# Designing an antibody Fv against a cysteine desulfurase

The target is a cysteine desulfurase from an unclassified Lactobacillus: MLKEVNTIKGDDKSYRVNKNIKRYSLTDVGFAKTKRGNFVMQRSLDPMDPYTAKKKLKIAIDGDLKLLDMSTTDASGLRAIDIFKNTGDKEAIEQYHFLINNLLDREILEIDE

The starting Fv, numbered sequentially along each chain, is: VH: QVQLVQSGAEVKKPGESVKVSCKASGYTFTNDFMHWVRQAPGQGLEWMGWISLNNGKTQYNEKFKGRVTITADKSTSTAYMELSSLRSEDTAVYYCARQDNFQLYWGQGTTVTVSS VL: DIQMTQSPSSLSASVGDRVTITCKASQNIYNNLAWYQQKPGKAPKLLISSADLWHSGVPSRFSGSGSGTDFTLTISSLQPEDFATYFCQQSLKSPLTFGQGTKVEIK

In silico complex, binder last:
Amino acid sequence: MLKEVNTIKGDDKSYRVNKNIKRYSLTDVGFAKTKRGNFVMQRSLDPMDPYTAKKKLKIAIDGDLKLLDMSTTDASGLRAIDIFKNTGDKEAIEQYHFLINNLLDREILEIDE
Amino acid sequence: QVQLVQSGAEVKKPGESVKVSCKASGYTFTNDFMHWVRQAPGQGLEWMGWISLNNGKTQYNEKFKGRVTITADKSTSTAYMELSSLRSEDTAVYYCARQDNFQLYWGQGTTVTVSS
Amino acid sequence: DIQMTQSPSSLSASVGDRVTITCKASQNIYNNLAWYQQKPGKAPKLLISSADLWHSGVPSRFSGSGSGTDFTLTISSLQPEDFATYFCQQSLKSPLTFGQGTKVEIK
């Protein structure tokens, strides 16, 4: 659900859309556009399986660049999972952090403290 | 933007091998997977396999397993596809395609003609 | 393997027509479907991802819909530059598989 502040299942950090966000930054990182004008990005959290990825990151930002939705999902893209619970998820957690840090560095997201 | 530049056209005889290169340039946000897809004249697209440019691991379409070898040189951001024991039905345009957001961004294609 | 079946294999249409192309998957792929446009002698170009998401720079006359096994690409008002071959591709699992293509020709 698109909200001002969002946190994925099991994470202790929350995020919001960066106050300095620019539309071209979303295009640069490959967000696609919905029929309603929202922006969506989906990435694999499995560096060894580009399509049958067991875990995916989904990020949505509304068309007014105010609201954020975030989730980590299974391979279907539909069922939320907690990547922090499994000892085998170290690679998924590292990949998640790389993705989030890139979005922070590009002023797309910011940490909600 | 990622730009993919492939090596030039090749003419081969049956039984020979061909090696096509694909040099990637530009920024990639999340994934360094390179796919190879071919298209015979007047035909559809056929996926051959992928390689991770990060660690060199591969997966092949079973149809081509044993004849196709995909490699990469991480220092030059270049992937290679070698197809051995060529037959006339291997005549096709061969594309490399970079994966981003589960979608493909394609090179210009390399025409390989196999004729006796 | 997941088979992708497009229909029709070709069609003729006039500028301004509404064009509909369908794609059926042999098993549930949820929304993991992309549409590409390919003009003669050119590489495919991404139009739609995740069944209904627009890639940057794609005109709004292109739209995708569907989920599960049945998917549709619609061009609401065909333009001269839209005469091309269109392919669907499932993005759920390897091996990647494509529809056989739909050639859209001028009437």
């Amino acid at each position: 659900m698109l909200k001002e502040v969002n946190t994925i299942k099991g994470d202790d950090k929350s995020y919001r859309v960066n106050k300095n966000i620019k539309r071209y930054s979303l295009t640069d990182v490959g967000f696609a556009k919905t029929k309603r004008g929202n922006f969506v990005m989906q990435r694999s959290l499995d560096p060894m399986d580009p399509y049958t990825a067991k875990k995916k990151l989904k990020i949505a930002i509304d068309g007014d660049l105010k609201l954020l939705d975030m989730s980590t999902t299974d391979a279907s893209g539909l069922r939320a999972i907690d990547i922090f619970k499994n000892t085998g998820d170290k690679e998924a957690i590292e990949q998640y952090h790389f993705l989030i840090n890139n979005l922070l560095d590009r002023e797309i997201l910011e940490i909600d403290e | 933007q990622v730009q993919l530049v492939q090596s030039g056209a090749e003419v081969k005889k049956p039984g020979e091998s061909v090696k096509v290169s694909c040099k990637a340039s530009g920024y990639t946000f999340t994934n360094d997977f390179m796919h190879w897809v071919r298209q015979a004249p007047g035909q559809g697209l056929e996926w051959m396999g992928w390689i991770s440019l990060n660690n060199g691991k591969t997966q092949y379409n079973e149809k081509f397993k044993g004849r196709v070898t995909i490699t990469a040189d991480k220092s030059t951001s270049t992937a290679y596809m070698e197809l051995s024991s060529l037959r006339s039905e291997d005549t096709a345009v061969y594309y490399c395609a970079r994966q981003d957001n589960f979608q493909l961004y394609w090179g210009q294609g390399t025409t390989v003609t196999v004729s006796s | 393997d997941i088979q992708m079946t497009q229909s029709p294999s070709s069609l003729s249409a006039s500028v301004g027509d509404r064009v509909t192309i369908t794609c059926k998957a042999s098993q549930n792929i949820y929304n993991n479907l992309a549409w590409y446009q390919q003009k003669p002698g050119k590489a495919p170009k991404l139009l739609i991802s995740s069944a209904d998401l627009w890639h940057s720079g794609v005109p709004s006359r292109f739209s995708g819909s569907g989920s599960g096994t049945d998917f549709t690409l619609t061009i609401s008002s065909l333009q001269p530059e839209d005469f091309a071959t269109y392919f669907c591709q499932q993005s759920l699992k390897s091996p990647l598989t494509f529809g056989q293509g739909t050639k859209v020709e001028i009437k």

All structures and binding effects here are computed predictions that only experiments could confirm.

## The CDR-H3 and CDR-L3 loops

What does heavy-chain N101Y do to predicted binding?

The variant scores about level with the starting design, which remains the reference, the best design so far. N101 hydrogen-bonds to the backbone of target Q42 and rests against Q42 and R43. Tyrosine keeps both neighbours and also hydrogen-bonds to Q42, while heavy-chain F102 loses contact with them. The larger ring seems to rearrange contacts without a net gain.

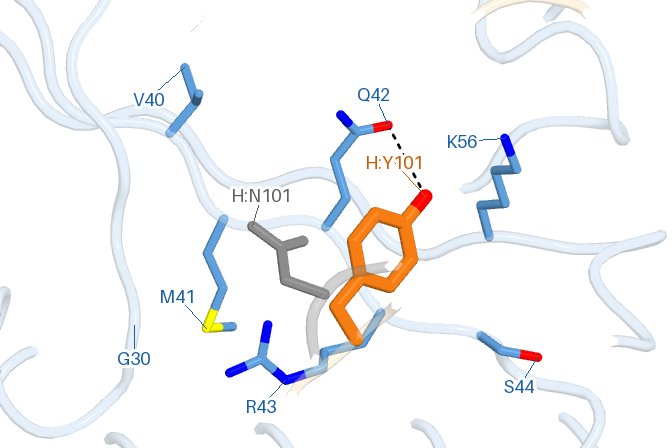
Heavy-chain N101Y near target Q42 and R43, with the old side chain in gray, the new one in orange and target residues in blue. Dashes in these pictures mark polar contacts in a single prediction; some don't hold up in repeat predictions, and the text doesn't count them.

How does light-chain S91L compare?

It is a better predicted binder and becomes the reference, so later variants carry it. Like serine, leucine lies against target Y51, but its backbone now hydrogen-bonds to target T52. Heavy-chain K57 gains a hydrogen bond to the target M48 backbone and heavy-chain Q59 to Y51, although heavy-chain H35 loses its Y51 contact. Leucine's side chain cannot make such bonds, so it probably helps by seating this target loop between the two chains.

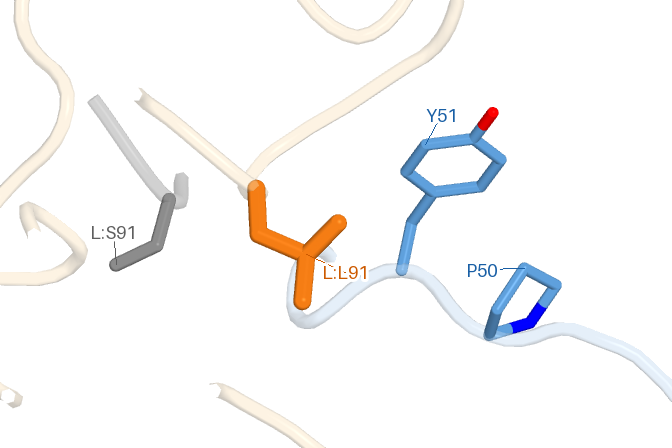
Light-chain S91L beside target P50 and Y51.

## The heavy chain around target P50 and R43

What follows from adding a hydroxyl in CDR-H1 with heavy-chain F33Y?

The variant scores below the reference. Phenylalanine covers target M48, D49 and P50, whereas tyrosine keeps only P50. Heavy-chain Q99 also loses its packing and hydrogen bond there. The hydroxyl may be hard to accommodate against this loop.

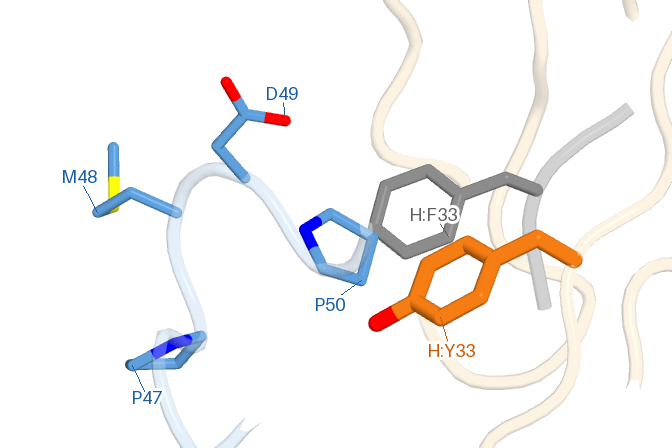
Heavy-chain F33Y with target P47, M48, D49 and P50.

How does a negative charge fare nearby, in heavy-chain N31D?

It is expected to reduce affinity. N31 only grazes target P47 and Q95, while aspartate forms a salt bridge with target R43. However, heavy-chain F33 loses target D49, and light-chain N32 loses its hydrogen bond to target T52. R43 already pairs with heavy-chain D100 in the starting design, so another acid may add too little to cover those losses.

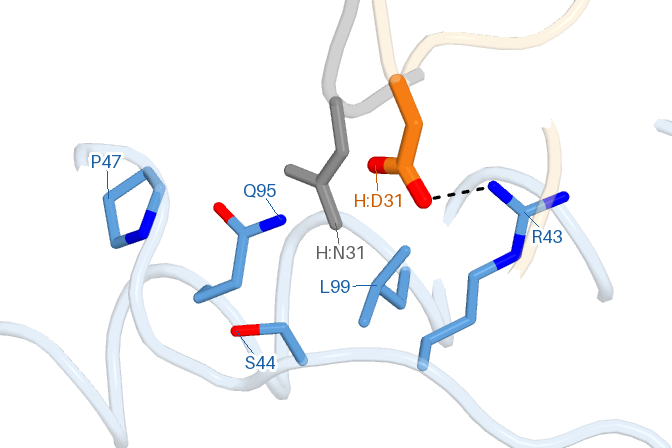
Heavy-chain N31D near target R43, P47 and Q95.

What happens with heavy-chain N101F in CDR-H3?

This variant underperforms in silico. In the reference, N101 rests on target R43; phenylalanine also reaches the hydrophobic target residues V29, M41 and L99. Heavy-chain H35 gains a hydrogen bond to target Y51, but heavy-chain K57 and Q59 lose theirs to that loop. Since tyrosine is tolerated here in the starting design, the cost may come from how this ring settles more than from its size.

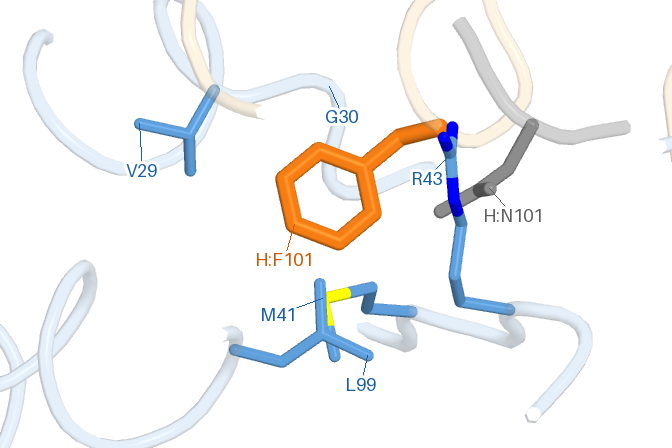
Heavy-chain N101F among target V29, M41, R43 and L99, with the old binder laid onto the new pose.

## The CDR-L3 and CDR-L2 loops

What is the effect of removing a charge from CDR-L3 with light-chain K93I?

Predicted binding is essentially unchanged, and the reference stays. Lysine and isoleucine both merely brush target Y51, and contacts elsewhere hold steady. Neither side chain appears to contribute much.

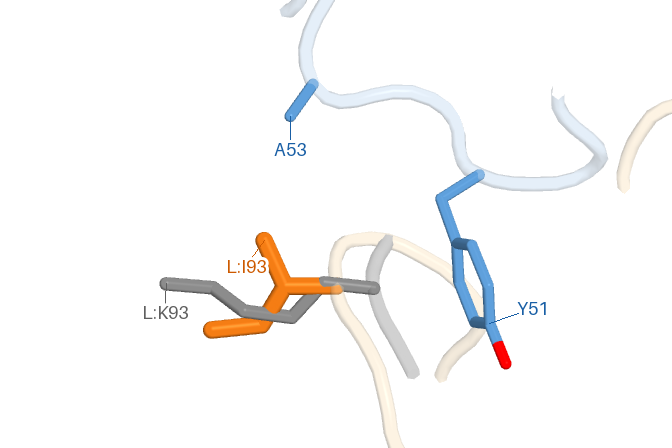
Light-chain K93I near target Y51 and A53.

How does CDR-L2 respond to light-chain L53P?

The result is a far poorer predicted binder. Leucine sits on A32, T34 and V40 in the target's strands, while proline makes no lasting target contact. The pose shifts, and heavy-chain F33 loses target M48 and D49. Proline removes a hydrophobic anchor, and its constrained backbone may also reshape the loop.

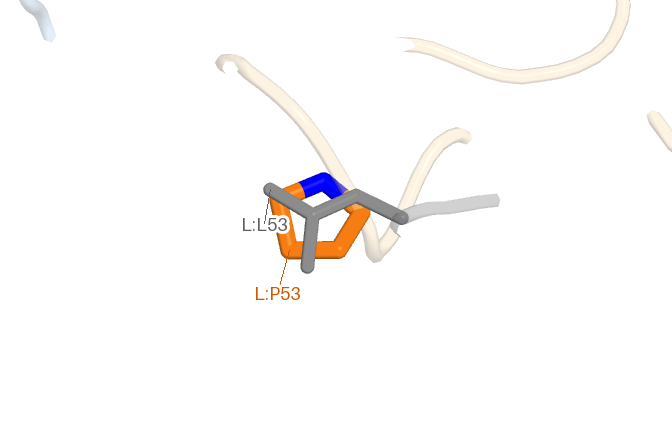
Light-chain L53P, with the old binder laid onto the new pose and no target residues drawn.

## The heavy chain along target M48 to Y51

Where does heavy-chain H35Y, in CDR-H1, stand against the reference?

It scores below it. Histidine lightly touches target P50, and tyrosine instead presses against target Y51. Meanwhile, heavy-chain K57 and Q59 lose their hydrogen bonds to the target's M48 backbone and Y51, respectively. The bigger ring may nudge the loop away from these polar partners.

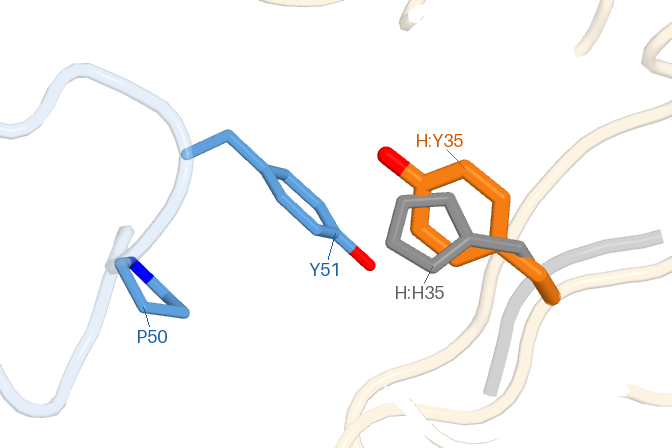
Heavy-chain H35Y beside target P50 and Y51.

What does heavy-chain Q99W do in CDR-H3?

It is expected to reduce affinity sharply. Glutamine lies against target P50 and hydrogen-bonds to its backbone. Tryptophan contacts both P50 and Y51 but gives up that bond. Heavy-chain F33 also loses target M48 and D49, and heavy-chain Q59 its bond to Y51. A slim, flexible hydrogen-bond donor seems to suit this spot better than a bulky ring.

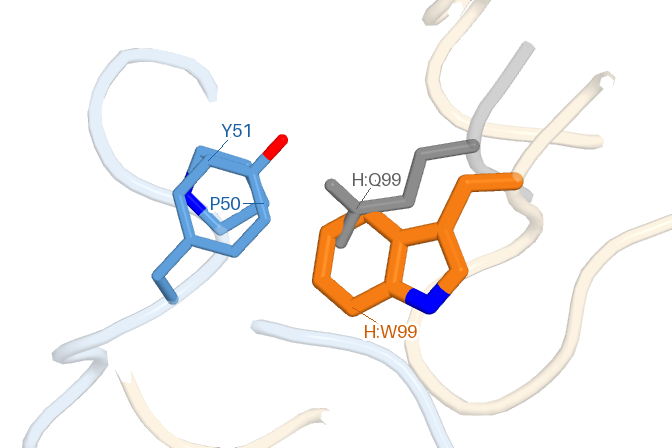
Heavy-chain Q99W with target P50 and Y51.

What comes of shortening a CDR-H2 side chain with heavy-chain K57S?

The variant is a poorer predicted binder. Lysine hydrogen-bonds to the target M48 backbone, while serine makes no stable contact, presumably for lack of reach. Light-chain L91 also loses target Y51, and light-chain L92 its backbone bond to target A53, suggesting that K57 helps position the whole loop.

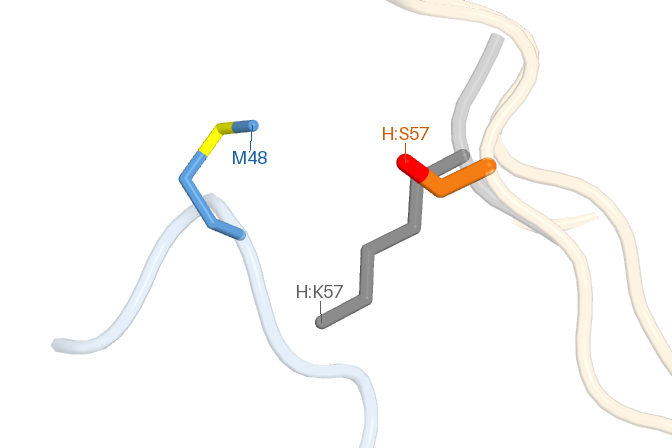
Heavy-chain K57S near target M48.

## The CDR-L1 loop

How does light-chain N32D fare?

It outperforms the reference in silico and replaces it, so S91L/N32D is carried forward in the light chain. Asparagine hydrogen-bonds to target T52 and K56. Aspartate keeps a bond to T52 and forms a salt bridge with K56, adding a complementary charge at nearly the same size, which probably explains the gain. Light-chain L91 loses some bonding to T52, but heavy-chain H35, W50 and Q59 gain packing against target P50, D49 and Y51, respectively.

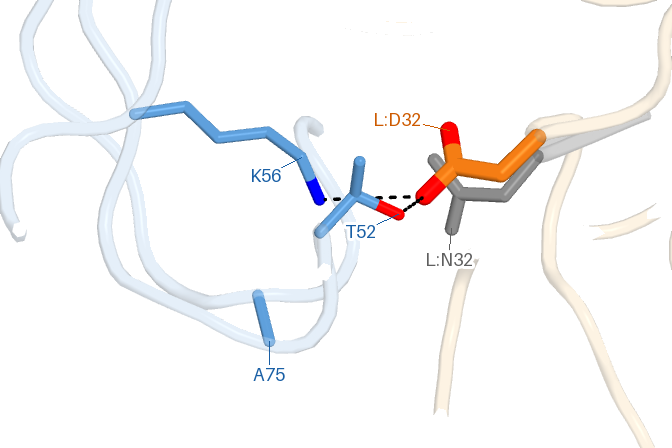
Light-chain N32D with target T52, K56 and A75.

What happens when light-chain Y30F removes a hydroxyl?

The variant scores on a par with the new reference and is not kept. Either ring rests against target A75 and S76, and heavy-chain T30 picks up a contact with target L99. The hydroxyl appears dispensable.

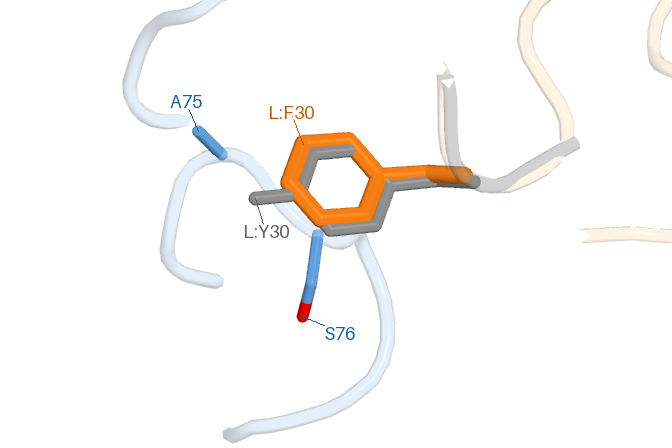
Light-chain Y30F beside target A75 and S76.

## CDR-H1 against target P47 to P50

How does heavy-chain F33Y behave with light-chain D32 in place?

It scores far below the reference. Where phenylalanine spans target M48, D49 and P50, tyrosine only skims P47 and M48. Heavy-chain H35 loses P50, and heavy-chain W50 loses its D49 contact and its hydrogen bond to target Y51. The hydroxyl again seems to unsettle the fit, at a greater predicted cost in this background.

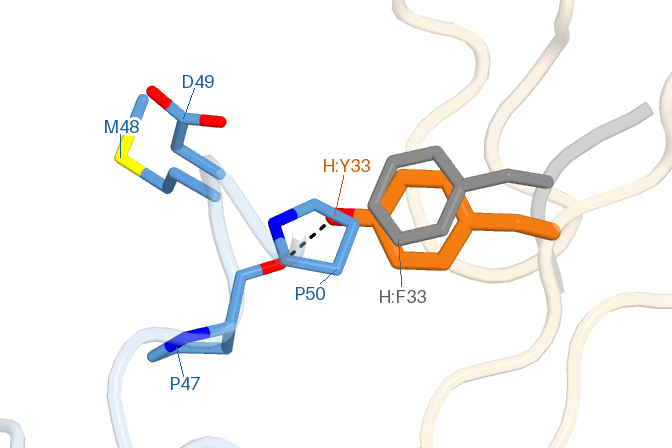
Heavy-chain F33Y near target P47, M48, D49 and P50.

What about a small, branched side chain, as in heavy-chain F33V?

This mutation is expected to reduce affinity greatly. Valine keeps only target P50, leaving M48 and D49, and heavy-chain H35 and W50 both lose their packing against P50. Although hydrophobic, valine is probably too short to replace the ring.

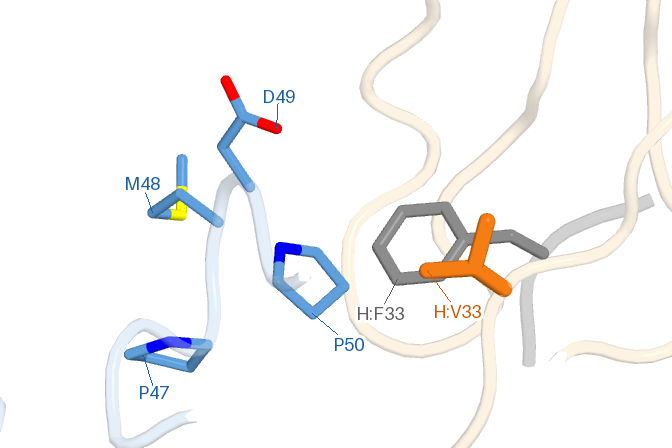
Heavy-chain F33V with target P47, M48, D49 and P50.

And how does heavy-chain F33L compare?

It underperforms in silico by a wide margin. Leucine contacts target P50 and Y51 but not M48 or D49, and the pose shifts, with heavy-chain W50 losing target D49 and P50. Together, the substitutions suggest that this position needs phenylalanine's flat shape and nonpolar tip.

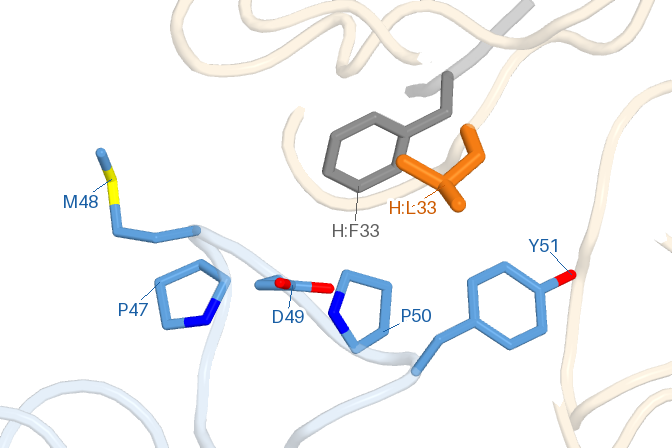
Heavy-chain F33L near target P47 to Y51, with the old binder laid onto the new pose.

## The interface as a whole

The best design carries light-chain S91L/N32D and is a far better predicted binder than the starting Fv, with a confidently modelled interface: VH: QVQLVQSGAEVKKPGESVKVSCKASGYTFTNDFMHWVRQAPGQGLEWMGWISLNNGKTQYNEKFKGRVTITADKSTSTAYMELSSLRSEDTAVYYCARQDNFQLYWGQGTTVTVSS VL: DIQMTQSPSSLSASVGDRVTITCKASQNIYNDLAWYQQKPGKAPKLLISSADLWHSGVPSRFSGSGSGTDFTLTISSLQPEDFATYFCQQLLKSPLTFGQGTKVEIK

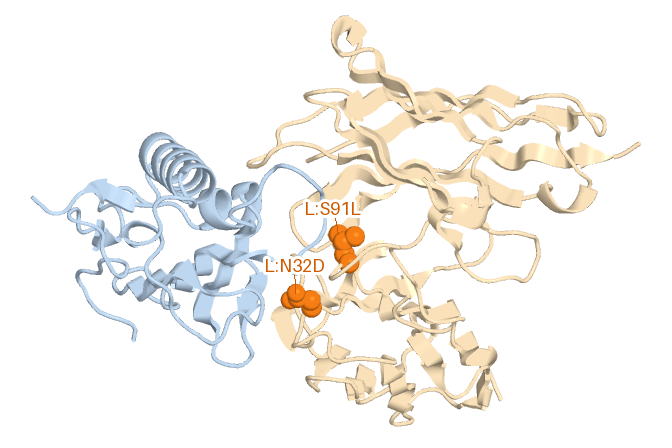
The final complex, with the target in pale blue, the binder in pale orange and the side chains that differ from the start as orange spheres.

The predictions favor a binder that holds the target's M48 to A53 loop with both chains. On the heavy chain, this means phenylalanine at 33, histidine over tyrosine at 35, and long hydrogen-bond donors, K57 and Q99, reaching the target backbone. On the light chain, it means leucine at 91 against target Y51, aspartate at 32 opposite target K56, and leucine at 53 on the target's strands. Heavy-chain F29, W50, Q59 and D100 and light-chain W54 also make modelled contacts, but no variant tests them.

Light-chain positions 30 and 93 tolerate the changes tried. The predictions disfavor proline at light-chain 53, an acid at heavy-chain 31, tryptophan at heavy-chain 99 and phenylalanine at heavy-chain 101. More broadly, they favor keeping the network around the target's M48 to A53 loop intact over gaining a local contact at its expense.